The binder, an antibody Fv, covers a mostly helical face of a UPF0033 domain-containing protein from Euryarchaeota, along with an adjoining loop.

Target sequence: MELKLKQIEDGVFELDVRGNACPFPQIYTELALKKIGDARLEIITDNPPSARDLPIVLKKRGYQVESEKEGDHWRIKIWK

Starting design: VH: QVQLQQSGPGLVKPSGTLSLTCAVSGAPSLSDVLLSWVRQSPGRGLEWIGGIFNDVLSYYSPSLKSRVTMSVDQPKNQFSLHLTSVTAADTAVYYCARNKNRDQYWGQGTLVTVSS VL: DIQLTQSPSSLSVSVGDRVTITCRASQAISSSIAWYQQKPGKAPKLLLYADNTLQSGVPSRFSGSGSGTDFTLTISSLQPEDFATYYCQHLDPLSFFGGGTKVEIK

Computed backbone of the complex, before any changes:
Amino acid sequence: MELKLKQIEDGVFELDVRGNACPFPQIYTELALKKIGDARLEIITDNPPSARDLPIVLKKRGYQVESEKEGDHWRIKIWK
Amino acid sequence: QVQLQQSGPGLVKPSGTLSLTCAVSGAPSLSDVLLSWVRQSPGRGLEWIGGIFNDVLSYYSPSLKSRVTMSVDQPKNQFSLHLTSVTAADTAVYYCARNKNRDQYWGQGTLVTVSS
Amino acid sequence: DIQLTQSPSSLSVSVGDRVTITCRASQAISSSIAWYQQKPGKAPKLLLYADNTLQSGVPSRFSGSGSGTDFTLTISSLQPEDFATYYCQHLDPLSFFGGGTKVEIK
Repeated sequence: MELKLKQIEDGVFELDVRGNACPFPQIYTELALKKIGDARLEIITDNPPSARDLPIVLKKRGYQVESEKEGDHWRIKIWK
Repeated sequence: QVQLQQSGPGLVKPSGTLSLTCAVSGAPSLSDVLLSWVRQSPGRGLEWIGGIFNDVLSYYSPSLKSRVTMSVDQPKNQFSLHLTSVTAADTAVYYCARNKNRDQYWGQGTLVTVSS
Repeated sequence: DIQLTQSPSSLSVSVGDRVTITCRASQAISSSIAWYQQKPGKAPKLLLYADNTLQSGVPSRFSGSGSGTDFTLTISSLQPEDFATYYCQHLDPLSFFGGGTKVEIK
């Protein structure tokens, strides 16, 4: 799968991983973080376990993470 | 339909290297799938060995990390497991697996015995 | 590392019984649990993923529940083909399996 990574603001990227169950949202998030370096990342997921779990895993890795439910999906904001 | 066919020696000497290959048919590529190895010791449960995604992200069991490598041969539609410095504790049935979202396929299993 | 402890290790049950298998994580896991069925000489078969989502082709008598550290697999009315060993798995993306629960005919 080609990463559907979009730049939505200067230094801010968005990745839509809807339609994916564990462990794929984390795998795709890791690929995106590897590609964007120190930029900020926003993940869109419709998978409840991923919305619950990604913030926890990423905070343990030293990222700042905020998660907001937006209708039928979650937006997970990730930065350092 | 996707099928996974395992190959490799069923007998390995102590301190040697266990090497297994999983050939995938019925799928156009090994891109964008999680390719995994799992083992099961006789009379014991399942143990995850590791997984590889796009030959870029590798995830290895912490207990095996120092002895395990995985690789993908995209042109041959094959992926492989190498476990070094084996002992009798590595005797098990080894399974390969391919996971793409909700689609999961397993190889037939290979008994590998570590014995003098 | 996360350890998954399954209980009981074995069950003797009859056709029609309600069966409950427990999987406990050594620390709160925030990722999904998958459940597998395995019959002798066969590769494991995925039953449930994302805690309680049935894999295609799996009968509705199988269900999952739980959160935090405690997860369950339930078979609402055991059928003859359900005698097997069941495993829980945590995958995200490091993976760990439970020790298994053998469901045997009484």

All structures here are models, so every effect on binding is a prediction, not a measurement. Numbering runs sequentially along each chain. Binder residues are marked VH or VL, and unmarked residues are the target's. Each mutant adds one swap to the running best, initially the starting design.

Is VH F53L, in CDR-H2, predicted to raise affinity, lower it or leave it alone? To lower it sharply. VH Phe53 lies against Phe24, Ile27, Tyr28 and Leu31, whereas the mutant cannot be placed reliably on the target. This hydrophobic patch probably needs the ring's broad face.

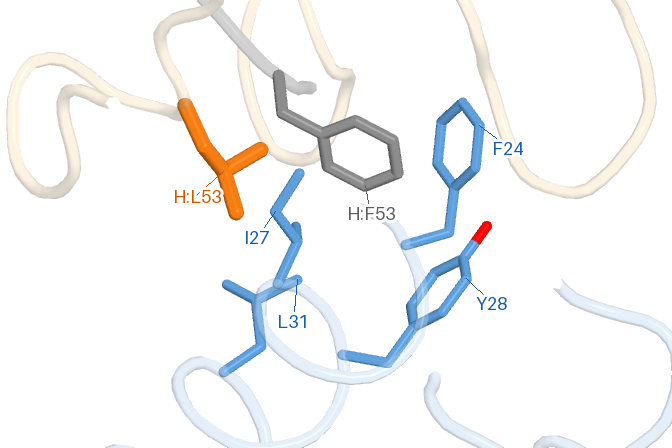
VH F53L with target Phe24, Ile27, Tyr28 and Leu31, showing the old side chain in gray, the new in orange and the target in blue. Throughout, dashed lines are the polar contacts of just the one model drawn; only those that persist from model to model count as bonds in the text.

Is predicted binding diminished by VH S31L, in CDR-H1? No, it is about the same. Serine makes no consistent contact and leucine only grazes Met1, apparently too little to matter. The swap is not kept.

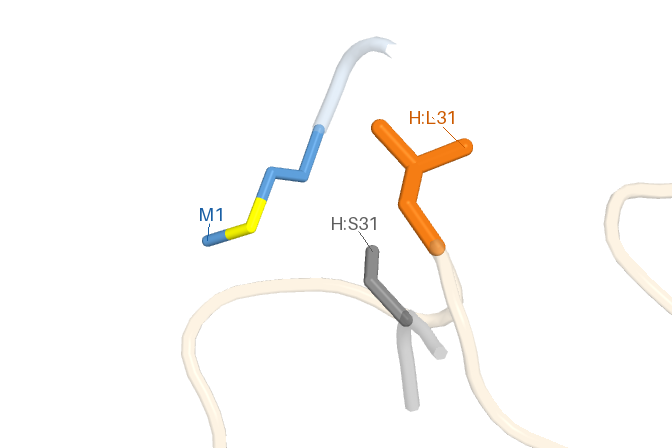
VH S31L beside target Met1.

Does VL L91F, in CDR-L3, hold the modeled target more tightly? Seemingly not; its grip stays similar. Leucine brushes Cys22 and Pro23, while phenylalanine rests on Pro23 and VH Leu34 gains contact with Ile27. The ring seems tolerated without benefit, and leucine stays.

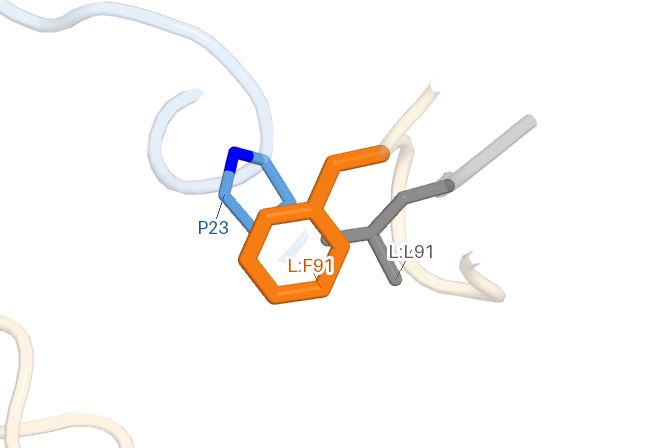
VL L91F beside target Pro23.

Before VL D92G goes on an order sheet, is it expected to hurt binding? No, it helps greatly. The CDR-L3 aspartate sits near the equally negative Asp53, so its removal probably relieves repulsion. Glycine only skims Pro23, but VH Lys100 now meets Phe24, VL Leu91 settles against Cys22, and VL Tyr49 hydrogen-bonds to the Cys22 backbone. This becomes the running best.

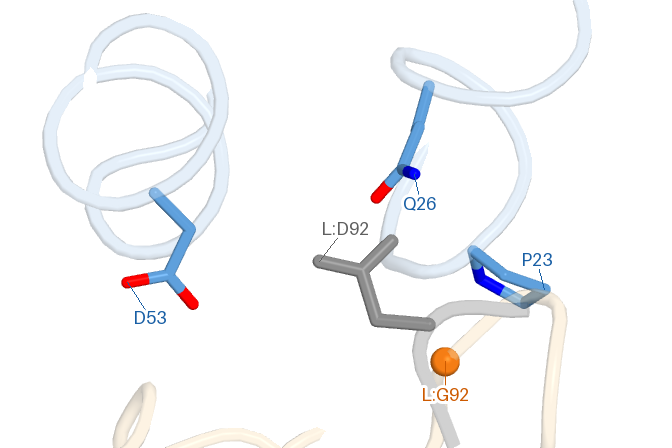
VL D92G with target Pro23, Gln26 and Asp53.

How would you classify the predicted effect of VH L57V, in CDR-H2? Strongly affinity-reducing. Leucine spans Glu30, Leu31 and Lys34; valine reaches only Leu31. VH Val56 also loses Leu31, and VL Leu91 loses Cys22. Valine is probably too small for this stretch of helix.

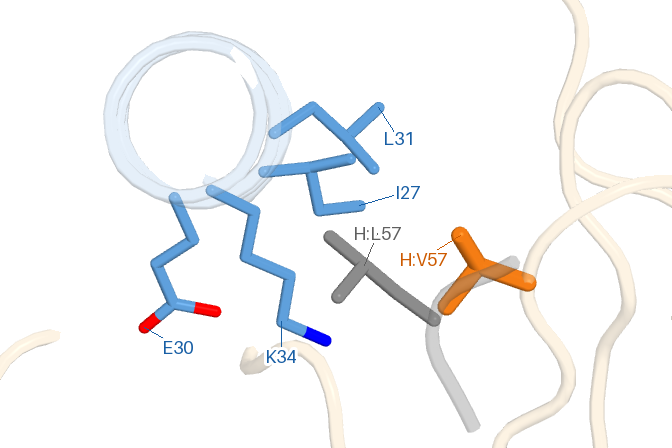
VH L57V with target Ile27, Glu30, Leu31 and Lys34.

Does VL L91I diminish computed binding? Yes, it does. Leucine's firm contact with Cys22 gives way to glancing ones with Cys22 and Pro23. VL Ser30 gains contact with Arg52, but VL Tyr49 loses Ala21 and its hydrogen bond to Cys22. Isoleucine branches closer to the backbone, which may fit poorly against this loop.

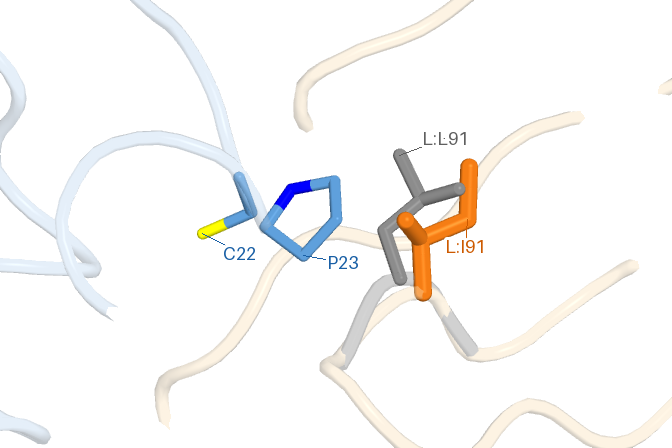
VL L91I with target Cys22 and Pro23.

Is VH N54V, in CDR-H2, predicted to tighten the hold? Seemingly not; the grip loosens greatly, and no dependable bound arrangement emerges. Asparagine's faint contacts with Met1 and Leu31 do not explain so large a loss. Its polarity, or the loop shape it permits, may matter.

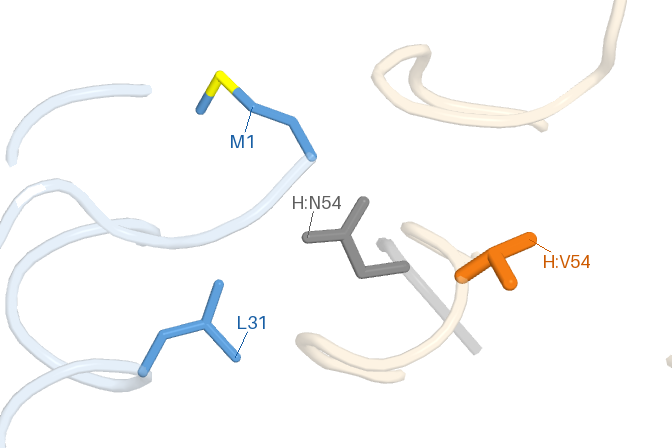
VH N54V laid onto the earlier design's pose, with target Met1 and Leu31.

Would ordering VH D32V mean a cost in predicted binding? Yes, a heavy one. This CDR-H1 aspartate leans on Met1 and hydrogen-bonds to Tyr28, while valine merely brushes Glu2 and Tyr28. VH Lys100 loses Phe24 and its own bond to Tyr28, and VH Asn101 loses its bond to Asn20. The carboxylate likely organizes a polar network that valine cannot support.

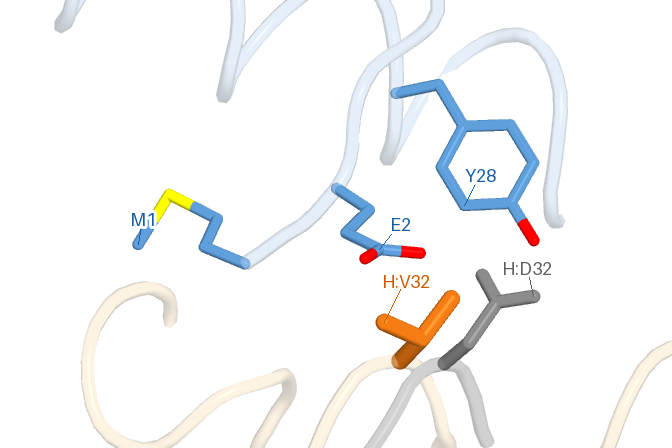
VH D32V with target Met1, Glu2 and Tyr28.

Is VL S31Y, in CDR-L1, modeled as affinity-enhancing, affinity-reducing or neutral? Affinity-enhancing. Serine grazes Pro49 and Arg52, and tyrosine grazes Gln26, Pro49 and Asp53. VL Ser30 gains a hydrogen bond to Arg52, while VH Leu57 loses Lys34. That new bond may contribute, since the ring's light contacts explain little. The mutant becomes the running best.

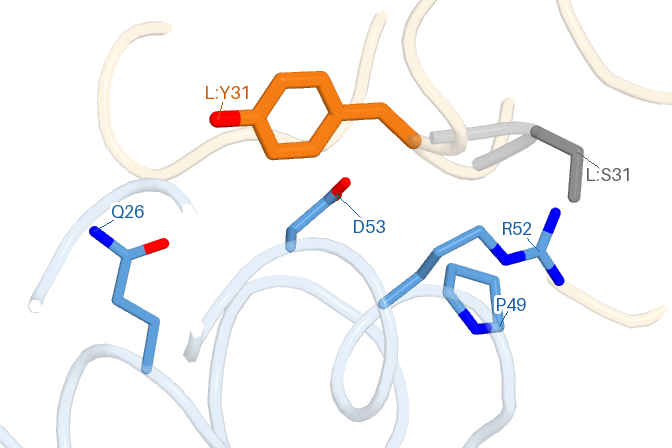
VL S31Y with target Gln26, Pro49, Arg52 and Asp53.

Is expected binding weaker with VH N99L, in CDR-H3? Yes, weaker. Both side chains make only marginal contact with Phe24, so the contacts offer no explanation. Asparagine may help shape the loop.

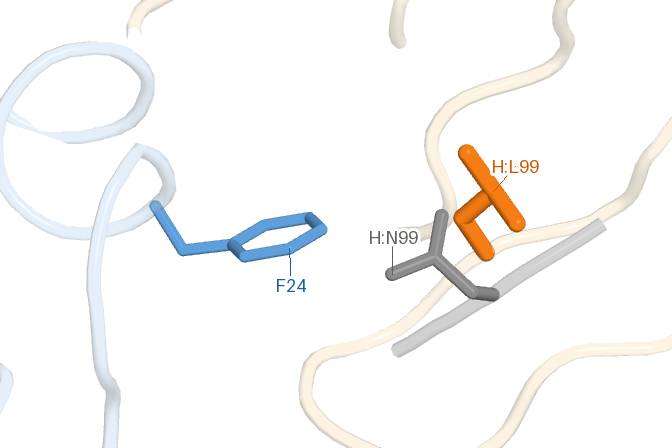
VH N99L beside target Phe24.

Does VL L91V cling more tightly in the model? Seemingly not; its grip is far looser. Valine trades leucine's firm Cys22 contact for faint ones with Cys22 and Pro23. The hydrogen bonds from VL Tyr49 to Cys22 and VL Ser30 to Arg52 disappear, as does VH Val56's contact with Lys34. Valine shares isoleucine's early branch and is smaller, plausibly compounding the misfit.

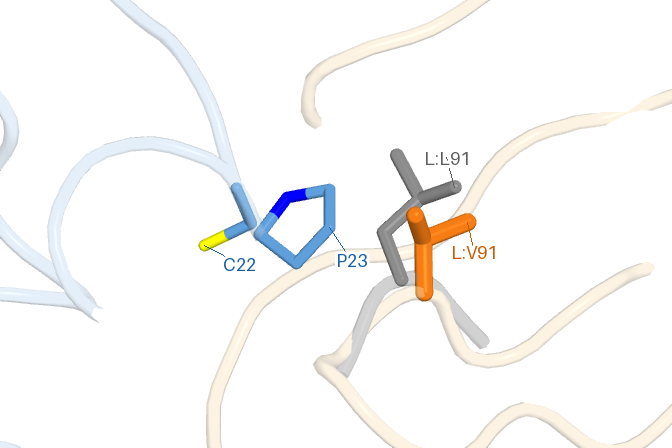
VL L91V with target Cys22 and Pro23.

If VH F53W is up for ordering, should we expect binding to suffer? Yes, badly. Tryptophan keeps phenylalanine's partners, Phe24, Ile27, Tyr28 and Leu31, and adds Met1, but VH Asp32 loses its hydrogen bond to Tyr28. The larger ring may crowd that pairing. With leucine also faring poorly, the site appears to suit phenylalanine's particular size and shape.

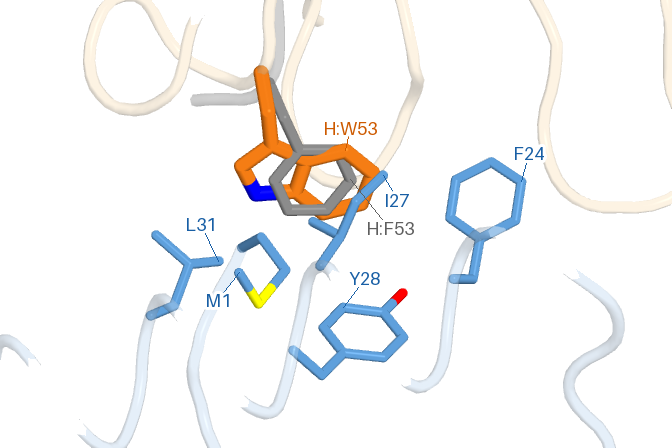
VH F53W with target Met1, Phe24, Ile27, Tyr28 and Leu31.

Which way does VH Y59H, in CDR-H2, move predicted affinity, if at all? Down. Tyrosine rests against Ile27 and hydrogen-bonds to Glu30, which histidine scarcely reaches. VH Val56 also loses Lys34, and VL Pro93 loses Pro23. The shorter side chain probably cannot do both of tyrosine's jobs.

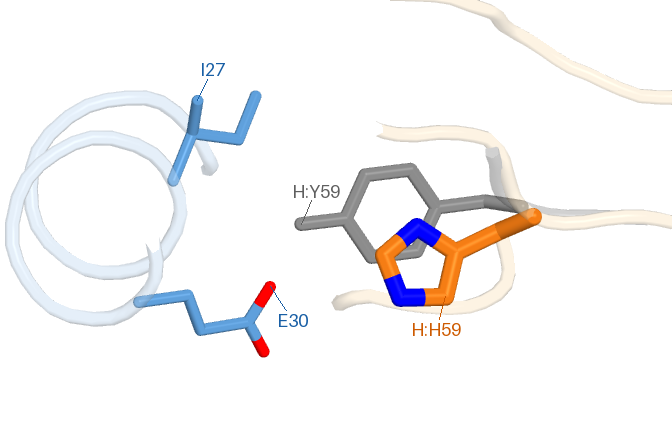
VH Y59H with target Ile27 and Glu30.

Is modeled binding diminished by VH N54D? No, it is enhanced. Where asparagine skims Met1 and Leu31, aspartate nestles against Met1 and hydrogen-bonds to its backbone. VH Phe53 gains Met1 contact too. A carboxylate may suit the target's positively charged amino terminus, which valine could not bond with. This becomes the running best.

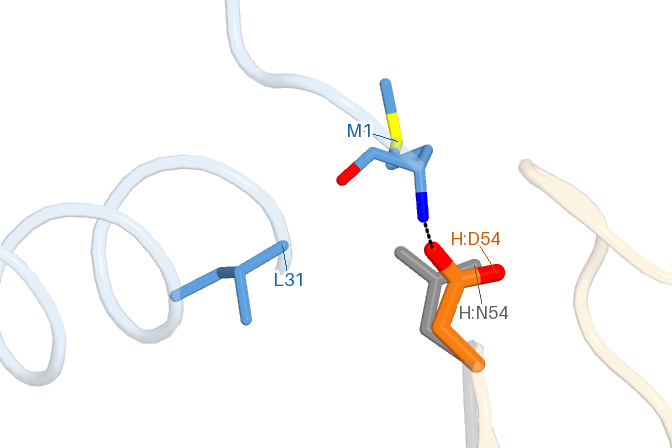
VH N54D with target Met1 and Leu31.

Is a firmer hold predicted for VH L34T, in CDR-H1? Seemingly not; the hold is far weaker. Leucine sits against Phe24, and with threonine the complex has no trustworthy pose. A small polar side chain probably covers that aromatic ring poorly.

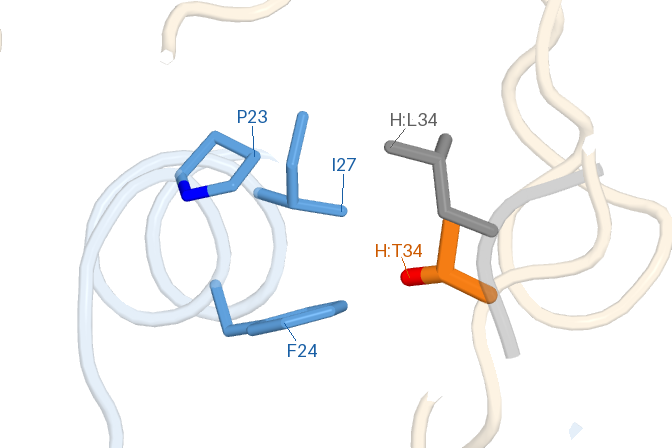
VH L34T with target Pro23, Phe24 and Ile27.

Before VH L57I is ordered, do the predictions say it hurts binding? No, it is essentially neutral. Leucine now contacts Ile27 and Leu31, while isoleucine keeps only Leu31. Since valine also keeps only Leu31, contacts alone do not separate the outcomes, but isoleucine's preserved bulk may. Leucine stays.

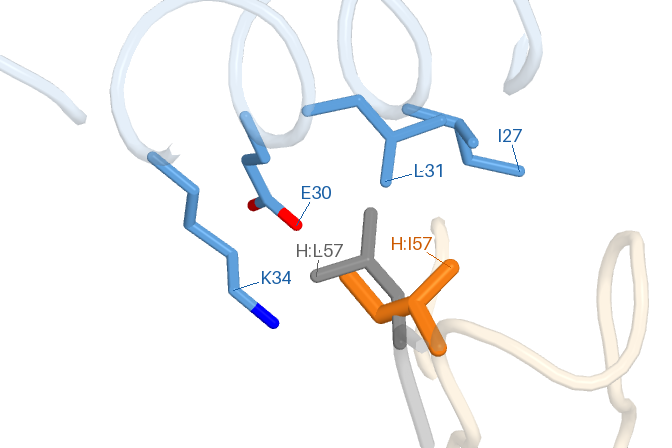
VH L57I with target Ile27, Glu30, Leu31 and Lys34.

The best design overall carries VL D92G, VL S31Y and VH N54D, and is predicted to bind far better than the start.

Final design: VH: QVQLQQSGPGLVKPSGTLSLTCAVSGAPSLSDVLLSWVRQSPGRGLEWIGGIFDDVLSYYSPSLKSRVTMSVDQPKNQFSLHLTSVTAADTAVYYCARNKNRDQYWGQGTLVTVSS VL: DIQLTQSPSSLSVSVGDRVTITCRASQAISYSIAWYQQKPGKAPKLLLYADNTLQSGVPSRFSGSGSGTDFTLTISSLQPEDFATYYCQHLGPLSFFGGGTKVEIK

Its interface is modeled with confidence, and in this model VL Tyr31 lies against Cys22 and Gln26, hydrogen-bonding to the latter.

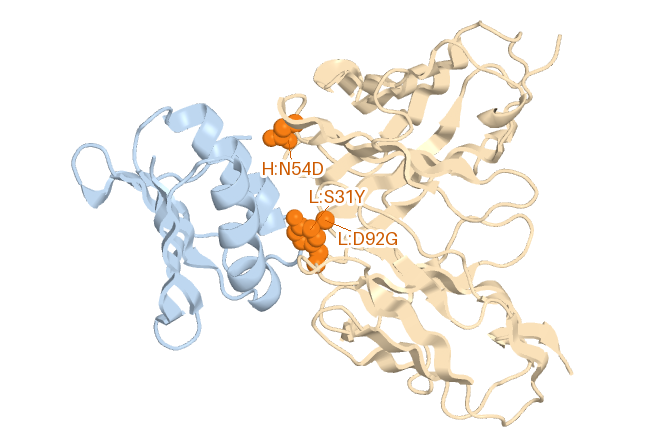
The final complex, with the target pale blue, the binder pale orange and side chains that differ from the start as orange spheres.

The predictions favor a closely fitted hydrophobic center over Phe24, Ile27, Tyr28 and Leu31: phenylalanine at VH 53, leucine at VH 34, and leucine or isoleucine at VH 57. Around it they favor polar partners, with aspartate at VH 32 for Tyr28, aspartate at VH 54 for the Met1 backbone, tyrosine at VH 59 for Glu30, and asparagine retained at VH 99. On the VL side, they favor leucine at 91 against Cys22, tyrosine at 31 and glycine at 92.

They argue against negative charge facing Asp53, isoleucine or valine at VL 91, smaller side chains in the hydrophobic center, tryptophan at VH 53, and hydrophobic replacements at VH 32, 54 and 99.